Scientist: What surface does this antibody Fv cover on the staphylococcal DUF1798 domain-containing protein?

Target: MDTMLINDLINELHTIEDRYNIVKNSETNYDFYEVVYPYSQAIDTKLENLIKLKPQIIQLSYMNANKFDLLIKSYKELSVDCHFYRTSKKLFNEKLKAVNYDLNYIYQTIEG

Starting design: VH: QVQLQESGAEVMKPGASVKISCKATGYTFTDQNIEWMKQRPGGGLEYIGEINPDVGRTYYNEKFKGKATFTADTSSNTAYMQLSSLTSEDSAVYYCARPYRDLFYWGQGTTLTVSS VL: DIELTQSPATLSVTPGDSVSLSCRASQSLRKFLHWYQQKSHEPPRLLIKYAKELESGIPSRFSGSGSGTDFTLSINSVETEDFGMYFCGQGRKRSVTFGGGTKLEIK

Here is the predicted structure of the unmutated complex.
């Protein structure tokens, strides 16, 4: 199972969080077609590779199909929503923490 | 289903104050800001500002500083806008809205008429 | 603030006509321009997002074009339900702005 992909996605959450902090401080949204869309497309490509690992990931003790699908959905939402000033700080932070927890669980359980 | 339900139409005299309500249902009230818009007769729309109902933080467009005051009551899931020192220029439809990214989803509006 | 100037103020047309509505921004929005329809006694309804992306449930006779400072909403073969007000709006900055609107009315 490709633990480098999972670690890459964990590290990418720092970029997502940094973009959110920038947009909240600047009070100006990122350019959608020059920044948001290319970024979200790059993330979607990484997530498509993670989806290929779904059958293996859902066999882990604290994973299941619903939790995995929510992980993917939440990551996709974060990759877009981090670029908008009006994204709720409360919801963004809750989602970021949940995604980070799930990815670290998967990474650590596979690394063993 | 997300809904923003505003209070009914108001007829006020110049110099008075009015408080317009916006009740949110179908989502967790403290999760999203409430945005406020003004629409004058003839159709022009203006952004008034916003409130974060979780912490009570407000932002006002410069044109409306001193005119509009936002509050929120988390126990009733209701946001309020008070307009002070009313003049005929305040006659308009006032909308609350819920943001989604850089878009807005609107309440039904409250018509305010200020006449002597 | 970013000013949005719509023209014309009023368009009088017959159902079946095709029309174009203009929105000009005082500074570049790239594609951060949205179009709204508002019928009498109703709140605005989103039609077009990001200059050209049709909102779900909006008829294909509506289309948007432009970027930067000049944007166009087109209605191909106007239907009777299309009469009303049309606004452009931008939400790039915290202080959002809207155009003055174009009234589409029956001739």
């Amino acid at each position: 199972m490709d633990t480098m992909l999972i670690n890459d996605l964990i590290n990418e959450l720092h970029t997502i969080e940094d973009r959110y902090n920038i947009v909240k401080n600047s009070e100006t949204n990122y350019d959608f077609y020059e920044v948001v869309y290319p970024y979200s497309q790059a993330i979607d490509t990484k997530l498509e590779n993670l989806i290929k690992l779904k059958p293996q990931i859902i066999q882990l003790s604290y994973m299941n199909a619903n939790k995995f699908d929510l992980l993917i959905k939440s990551y996709k939402e974060l990759s877009v929503d981090c670029h908008f000033y009006r994204t709720s700080k409360k919801l963004f932070n809750e989602k970021l923490k949940a995604v980070n927890y799930d990815l670290n669980y998967i990474y650590q359980t596979i690394e063993g | 289903q997300v809904q923003l339900q505003e209070s009914g139409a108001e007829v006020m005299k110049p110099g008075a104050s009015v408080k317009i309500s916006c009740k949110a249902t179908g989502y967790t009230f403290t999760d999203q800001n409430i945005e406020w818009m003004k629409q004058r007769p003839g159709g022009g729309l203006e952004y008034i500002g916003e409130i974060n109902p979780d912490v009570g933080r407000t932002y006002y467009n410069e044109k409306f500083k001193g005119k509009a005051t936002f509050t929120a009551d988390t126990s009733s899931n209701t946001a309020y806008m008070q307009l002070s020192s009313l003049t005929s220029e305040d006659s308009a439809v006032y909308y609350c809205a819920r943001p989604y990214r850089d878009l807005f989803y609107w309440g039904q509006g409250t018509t305010l008429t200020v006449s002597s | 603030d970013i000013e949005l100037t719509q023209s014309p103020a009023t368009l009088s047309v017959t159902p079946g006509d095709s029309v174009s509505l203009s929105c000009r921004a005082s500074q570049s929005l790239r594609k951060f321009l949205h179009w709204y329809q508002q019928k009498s006694h109703e709140p605005p309804r989103l039609l077009i997002k990001y200059a050209k992306e049709l909102e779900s449930g909006i008829p294909s006779r509506f289309s948007g074009s432009g970027s930067g400072t000049d944007f166009t909403l087109s209605i191909n073969s106007v239907e009777t339900e299309d009469f009303g007000m049309y606004f452009c709006g931008q939400g790039r900055k915290r202080s959002v702005t809207f155009g003055g609107g174009t009234k589409l009315e029956i001739k």

Colleague: Mostly loops, with some adjoining helix. Numbering sequentially along each chain, VL covers the target's Glu27 to Glu34 and reaches Tyr85 and Arg86, while VH covers a patch between Val80 and Leu91. All the structures and outcomes here are computed predictions, and none is measured.

Scientist: What does VL p.Gly91Ala with VL p.Arg92Lys do?

Colleague: It is predicted to improve binding, so this variant becomes the parent. Both CDR-L3 residues keep their backbone hydrogen bonds to target Asn29, and Lys92 rests against target Thr28 as arginine does. Alanine may stiffen the loop, but the contacts explain neither the gain nor which mutation supplies it.

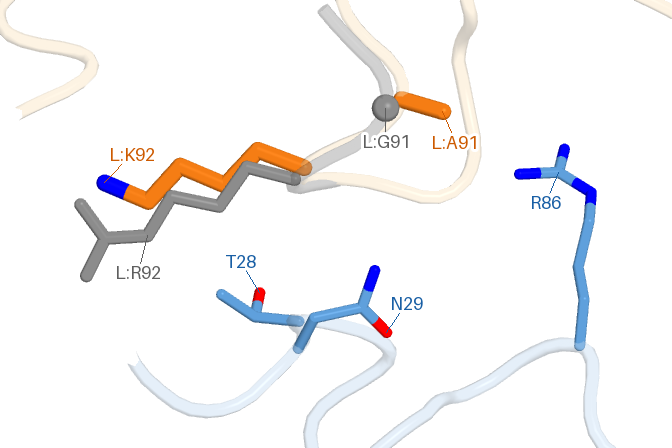
VL p.Gly91Ala and p.Arg92Lys near target Thr28, Asn29 and Arg86, with old side chains gray, new ones orange and target residues blue. Here and below, any dashes link polar atoms that lie close in one sampled model; the text counts only contacts that most of the models share.

Scientist: And VH p.Asp54Gly, VH p.Arg101Asn and VL p.Ala91Gly?

Colleague: Predicted binding is sharply reduced, with no reliable docking. In the parent, Arg101 of CDR-H3 lies against target Val80 and Phe84 and forms a salt bridge with target Asp81. Asparagine lacks its reach and charge, making it my suspect: Asp54 only grazes target Lys90, and the starting design already accommodates Gly91.

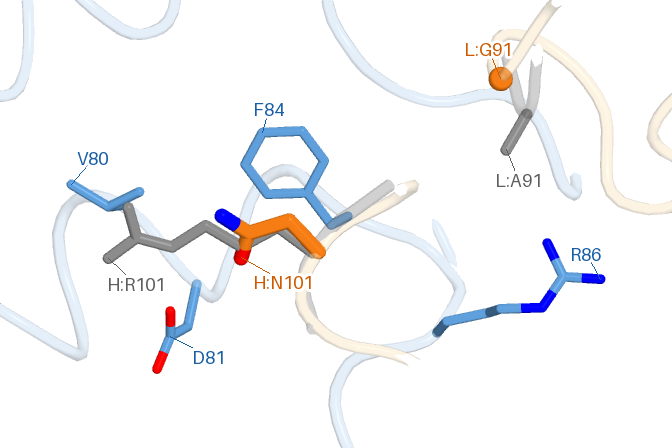
VH p.Arg101Asn and VL p.Ala91Gly with target Val80, Asp81, Phe84 and Arg86.

Scientist: What about VH p.Glu35Ile alone?

Colleague: It is less likely to bind, by the model, and its placement is uncertain. Glu35 in CDR-H1 forms a salt bridge with target Arg86, as does VH Glu50. Isoleucine probably leaves that positive charge less well compensated.

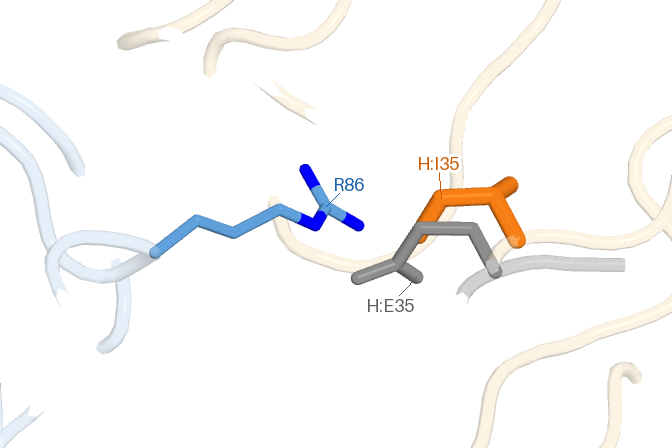
VH p.Glu35Ile beside target Arg86.

Scientist: How does VH p.Asp54Tyr fare with VL p.Arg94His?

Colleague: The predicted effect is strongly negative, and no dependable complex emerges. Arg94 in CDR-L3 pairs with target Glu27 through charge and backbone, and hydrogen-bonds to target Tyr85 and Arg86. Shorter, mostly neutral histidine may fail to span them, though tyrosine's bulk in CDR-H2 could also interfere.

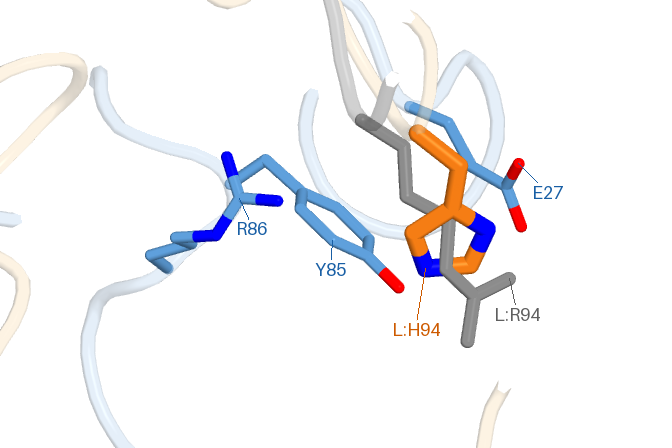
VL p.Arg94His overlaid on the parent's pose, with target Glu27, Tyr85 and Arg86.

Scientist: What happens with VL p.Lys52Phe?

Colleague: Predicted binding is improved, and the mutation joins the parent. Lysine at this CDR-L2 position makes no lasting contact, whereas phenylalanine packs against target Tyr33. The aromatic contact may help, as might simply removing the lysine.

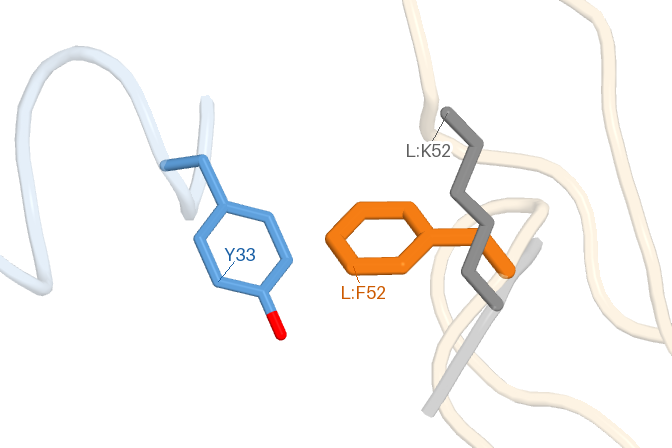
VL p.Lys52Phe beside target Tyr33.

Scientist: Take VH p.Glu35Tyr, VL p.Tyr50Val and VL p.Arg94Ile together.

Colleague: They are predicted to impair binding severely, leaving no convincing arrangement. The charged partners of target Arg86 and Glu27 at these positions disappear, along with the CDR-L2 ring that covers target Phe32 and Tyr33. Any of those losses could be responsible.

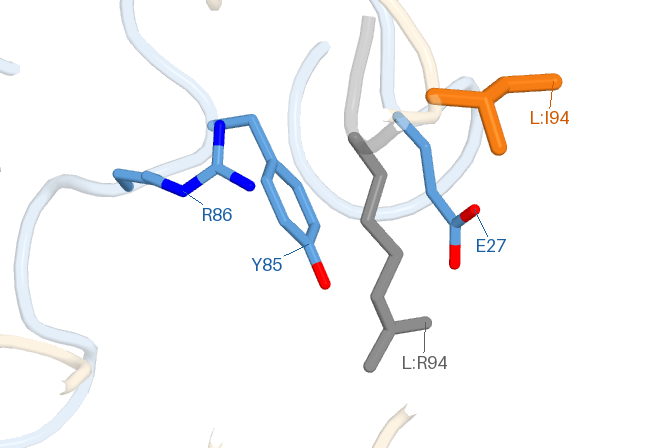
VL p.Arg94Ile superimposed on the parent's pose, with target Glu27, Tyr85 and Arg86.

Scientist: And VH p.Thr30Ile with VL p.Arg30His?

Colleague: The predicted effect is negative. Isoleucine lacks the hydroxyl of VH Thr30, and the hydrogen bond to target Lys90 dwindles to a glancing touch. In CDR-L1, histidine gives up arginine's salt bridge to target Glu34 and leans on target Asp31. Either change could account for the decline.

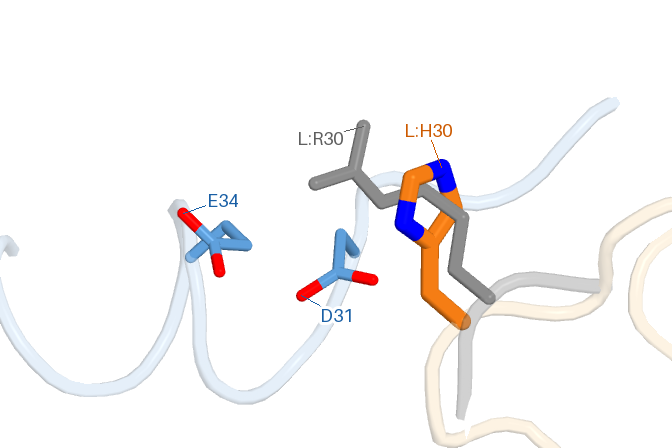
VL p.Arg30His with target Asp31 and Glu34.

Scientist: What of VH p.Asp31Glu with VL p.Arg30Gly?

Colleague: Predicted binding is about unchanged, so the parent stays. In CDR-H1, glutamate keeps the backbone hydrogen bond to target Ser88, but loses both the salt bridge to target Lys90 and an unfavorable approach to target Glu94. Glycine drops the Glu34 bridge and just brushes target Asp31. Both bridges look dispensable, unless effects cancel.

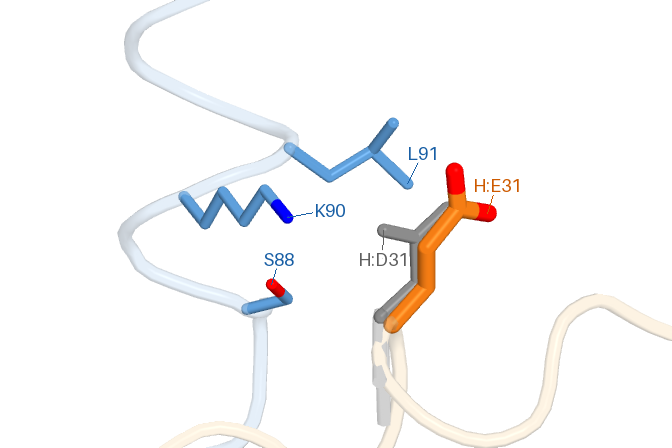
VH p.Asp31Glu with target Ser88, Lys90 and Leu91.

Scientist: How about VH p.Arg101Lys and VL p.Tyr50Phe?

Colleague: This variant is far less likely to bind, by the model, and has no trustworthy pose. Lysine keeps the charge but lacks arginine's flat guanidinium group, which may suit the site by target Asp81 and Phe84. Phenylalanine removes a hydroxyl near target Phe32 and Tyr33. Either subtle difference might matter.

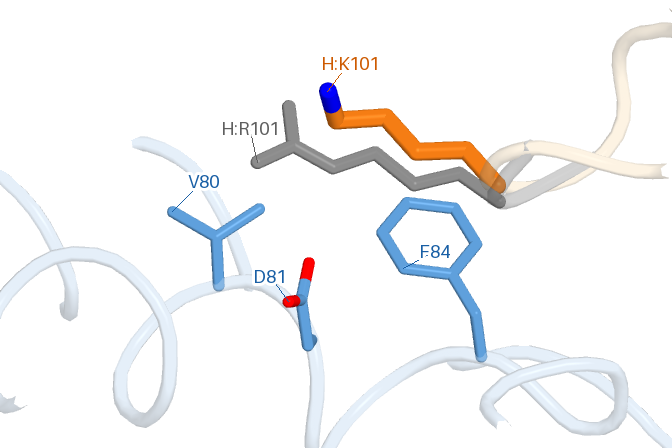
VH p.Arg101Lys with target Val80, Asp81 and Phe84.

Scientist: Then VH p.Thr30Gln, VH p.Arg101Phe and VL p.Arg94His?

Colleague: Predicted binding is greatly reduced, without a credible docked structure. The arginines facing target Asp81 and Glu27 both go, and glutamine may not reproduce threonine's bond to target Lys90. Losing positive charge at both acidic sites is a plausible cause, though nothing isolates it.

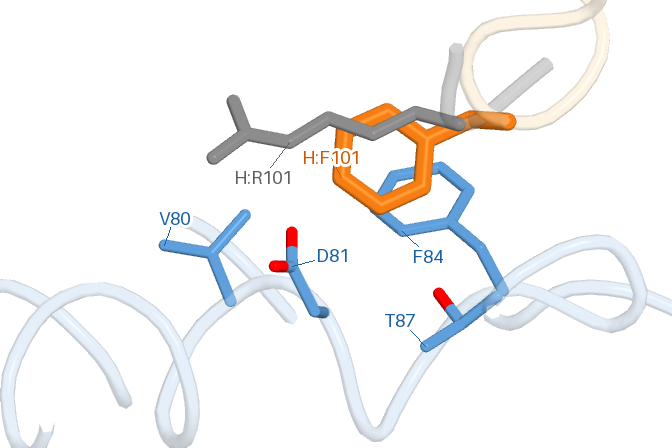
VH p.Arg101Phe laid onto the parent's pose, with target Val80, Asp81, Phe84 and Thr87.

Scientist: What do VL p.Arg30Ser, VL p.Phe32Asp and VL p.Arg94Lys do?

Colleague: They are predicted to improve binding greatly, and all three enter the parent. Ser30 trades the Glu34 bridge for contact with target Asp31. In CDR-L1, Asp32 replaces phenylalanine's packing against target Asn29 and Asp31 with a hydrogen bond to the backbone of target Phe32. Lys94 retains the Glu27 salt bridge and the backbone bonds, losing the hydrogen bond to Tyr85.

Scientist: Doesn't VL Asp32 repel target Asp31?

Colleague: They are close, but VL Lys92 now forms a salt bridge with target Asp31, which may offset that. Some packing against target Thr28 and Arg86 is lost as well. The gain belongs to the combination.

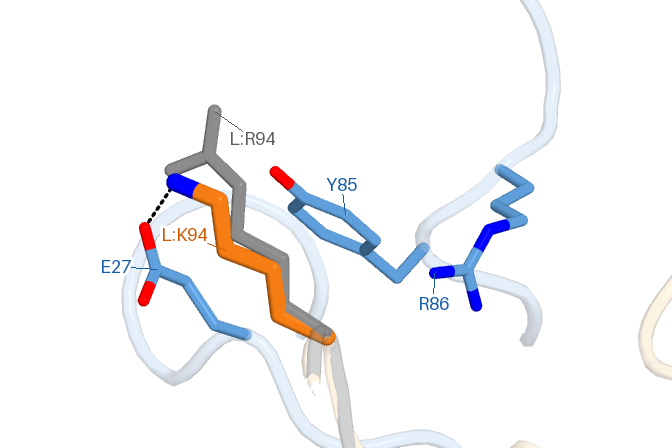
VL p.Arg94Lys with target Glu27, Tyr85 and Arg86.

Scientist: And VH p.Gln32Tyr, VH p.Leu103Phe and VH p.Phe104Ala?

Colleague: The predicted effect is roughly neutral, and they aren't kept. Tyr32 adds CDR-H1 packing against target Leu91, while CDR-H3 positions 103 and 104 have no steady contact before or after. VH Asp102 gains a hydrogen bond to target Asn29, but VH Tyr47 and Glu50 lose their bonds to target Arg86. Gains and losses may balance.

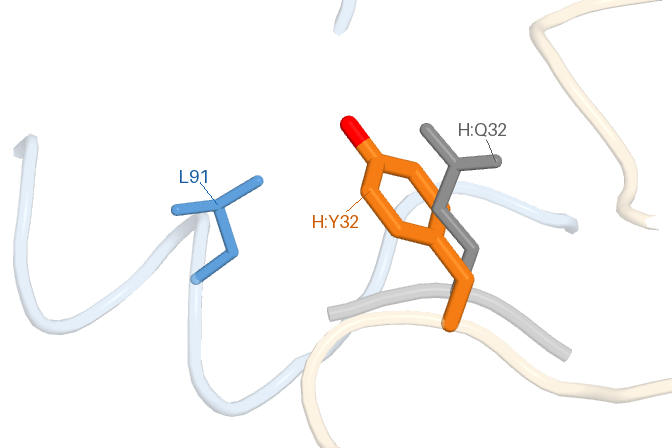
VH p.Gln32Tyr beside target Leu91.

Scientist: What about VH p.Pro99Trp with VL p.Asp32Trp?

Colleague: The pair is predicted to impair binding heavily, and the docking becomes unreliable. Pro99 in CDR-H3 sits against target Arg86, where tryptophan may crowd the site or reshape the loop. The other tryptophan removes the side chain that bonds to the backbone of target Phe32. Their effects can't be separated.

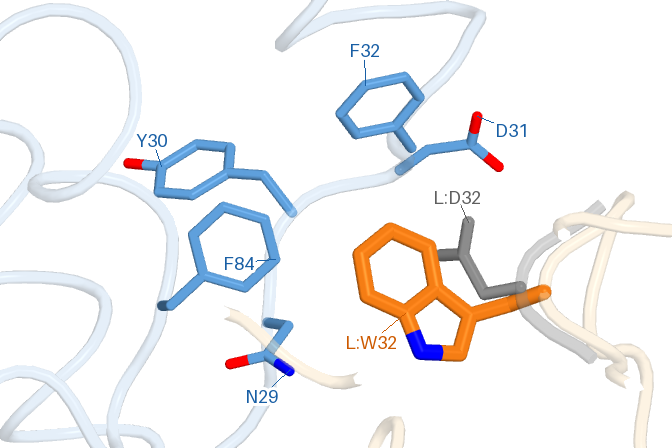
VL p.Asp32Trp with target Asn29, Tyr30, Asp31, Phe32 and Phe84.

Scientist: How do VH p.Asp31Trp and VL p.Phe52Gly fare?

Colleague: Predicted binding is essentially level, so the parent stands. Tryptophan packs against target Lys90 and Leu91, giving up the salt bridge and the Ser88 bond. Glycine loses the contact with target Tyr33. Perhaps tryptophan compensates, or the earlier gain at VL 52 owes more to removing lysine than to adding a ring.

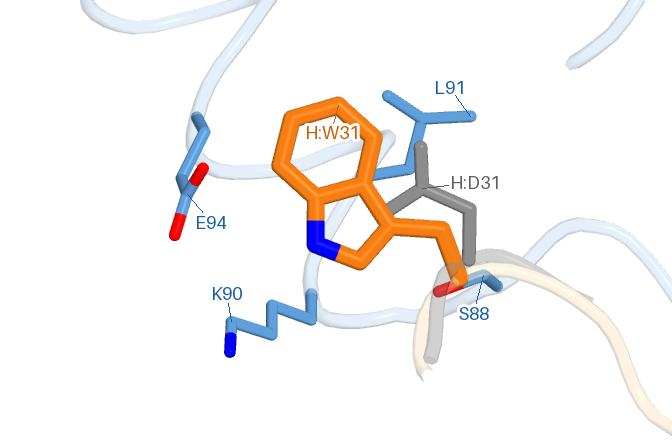
VH p.Asp31Trp with target Ser88, Lys90, Leu91 and Glu94.

Scientist: And VH p.Leu103Phe by itself?

Colleague: It is about as likely to bind as the parent, by the model, and isn't adopted. Neither side chain steadily touches the target. VL Lys92 gains a hydrogen bond to the backbone of target Asn29, while VH Arg101 loses its contacts with target Val80 and Asp81, so that salt bridge alone may not explain arginine's apparent value.

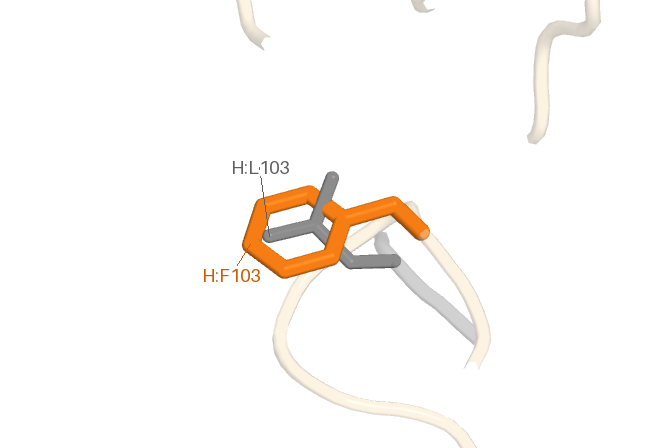
VH p.Leu103Phe, with no target residue close enough to be drawn.

Scientist: What does VH p.Tyr100Glu do?

Colleague: Predicted binding hardly moves, and the parent is retained. Neither residue at this CDR-H3 position engages the target, which probably explains the tolerance. VL Lys92 and Lys93 pick up contacts with target Thr28, and Lys93 with Arg86, without evident benefit.

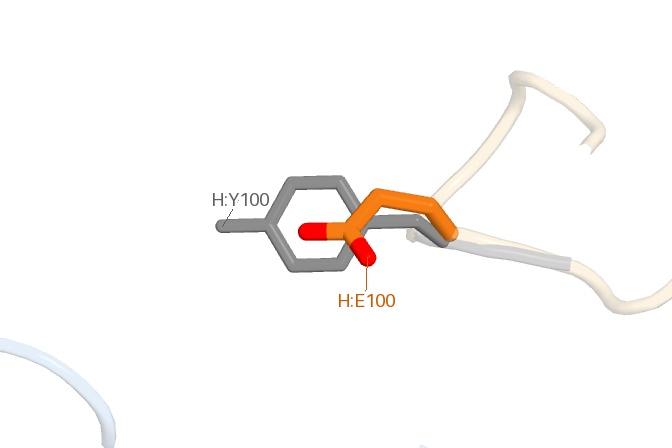
VH p.Tyr100Glu, with no target residue near enough to show.

Scientist: Which design comes out best overall?

Colleague: The one with the original VH and with VL p.Arg30Ser, p.Phe32Asp, p.Lys52Phe, p.Gly91Ala, p.Arg92Lys and p.Arg94Lys. Its predicted binding is greatly improved over the start, and its interface is confidently modelled.

Final design: VH: QVQLQESGAEVMKPGASVKISCKATGYTFTDQNIEWMKQRPGGGLEYIGEINPDVGRTYYNEKFKGKATFTADTSSNTAYMQLSSLTSEDSAVYYCARPYRDLFYWGQGTTLTVSS VL: DIELTQSPATLSVTPGDSVSLSCRASQSLSKDLHWYQQKSHEPPRLLIKYAFELESGIPSRFSGSGSGTDFTLSINSVETEDFGMYFCGQAKKKSVTFGGGTKLEIK

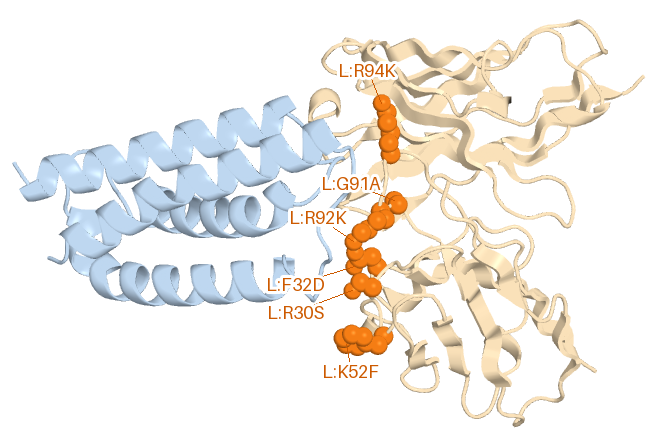
The whole final complex, target pale blue and binder pale orange, with side chains that differ from the start as orange spheres.

Scientist: So what does this target want from a binder?

Colleague: The predictions favor acidic partners for target Arg86, most clearly VH Glu35, with Glu50 and compact Pro99 alongside. They favor a long positive side chain at VL 94 for target Glu27, arginine at VH 101 by target Asp81 and Phe84, and CDR-L3 backbone bonds to target Asn29. VL Tyr50 covers target Phe32 and Tyr33, aided by Phe52, and VH Thr30 offers target Lys90 a hydroxyl. Around target Asp31, VL Ser30, Asp32 and Lys92 are favored as a set.

VH 31, 100 and 103 appear tolerant. The predictions argue against a hydrophobic residue at VH 35 and, on evidence from combined mutations only, against replacing VH Arg101 or VL Tyr50, removing the charge at VL 94, or putting tryptophan at VH 99 and VL 32.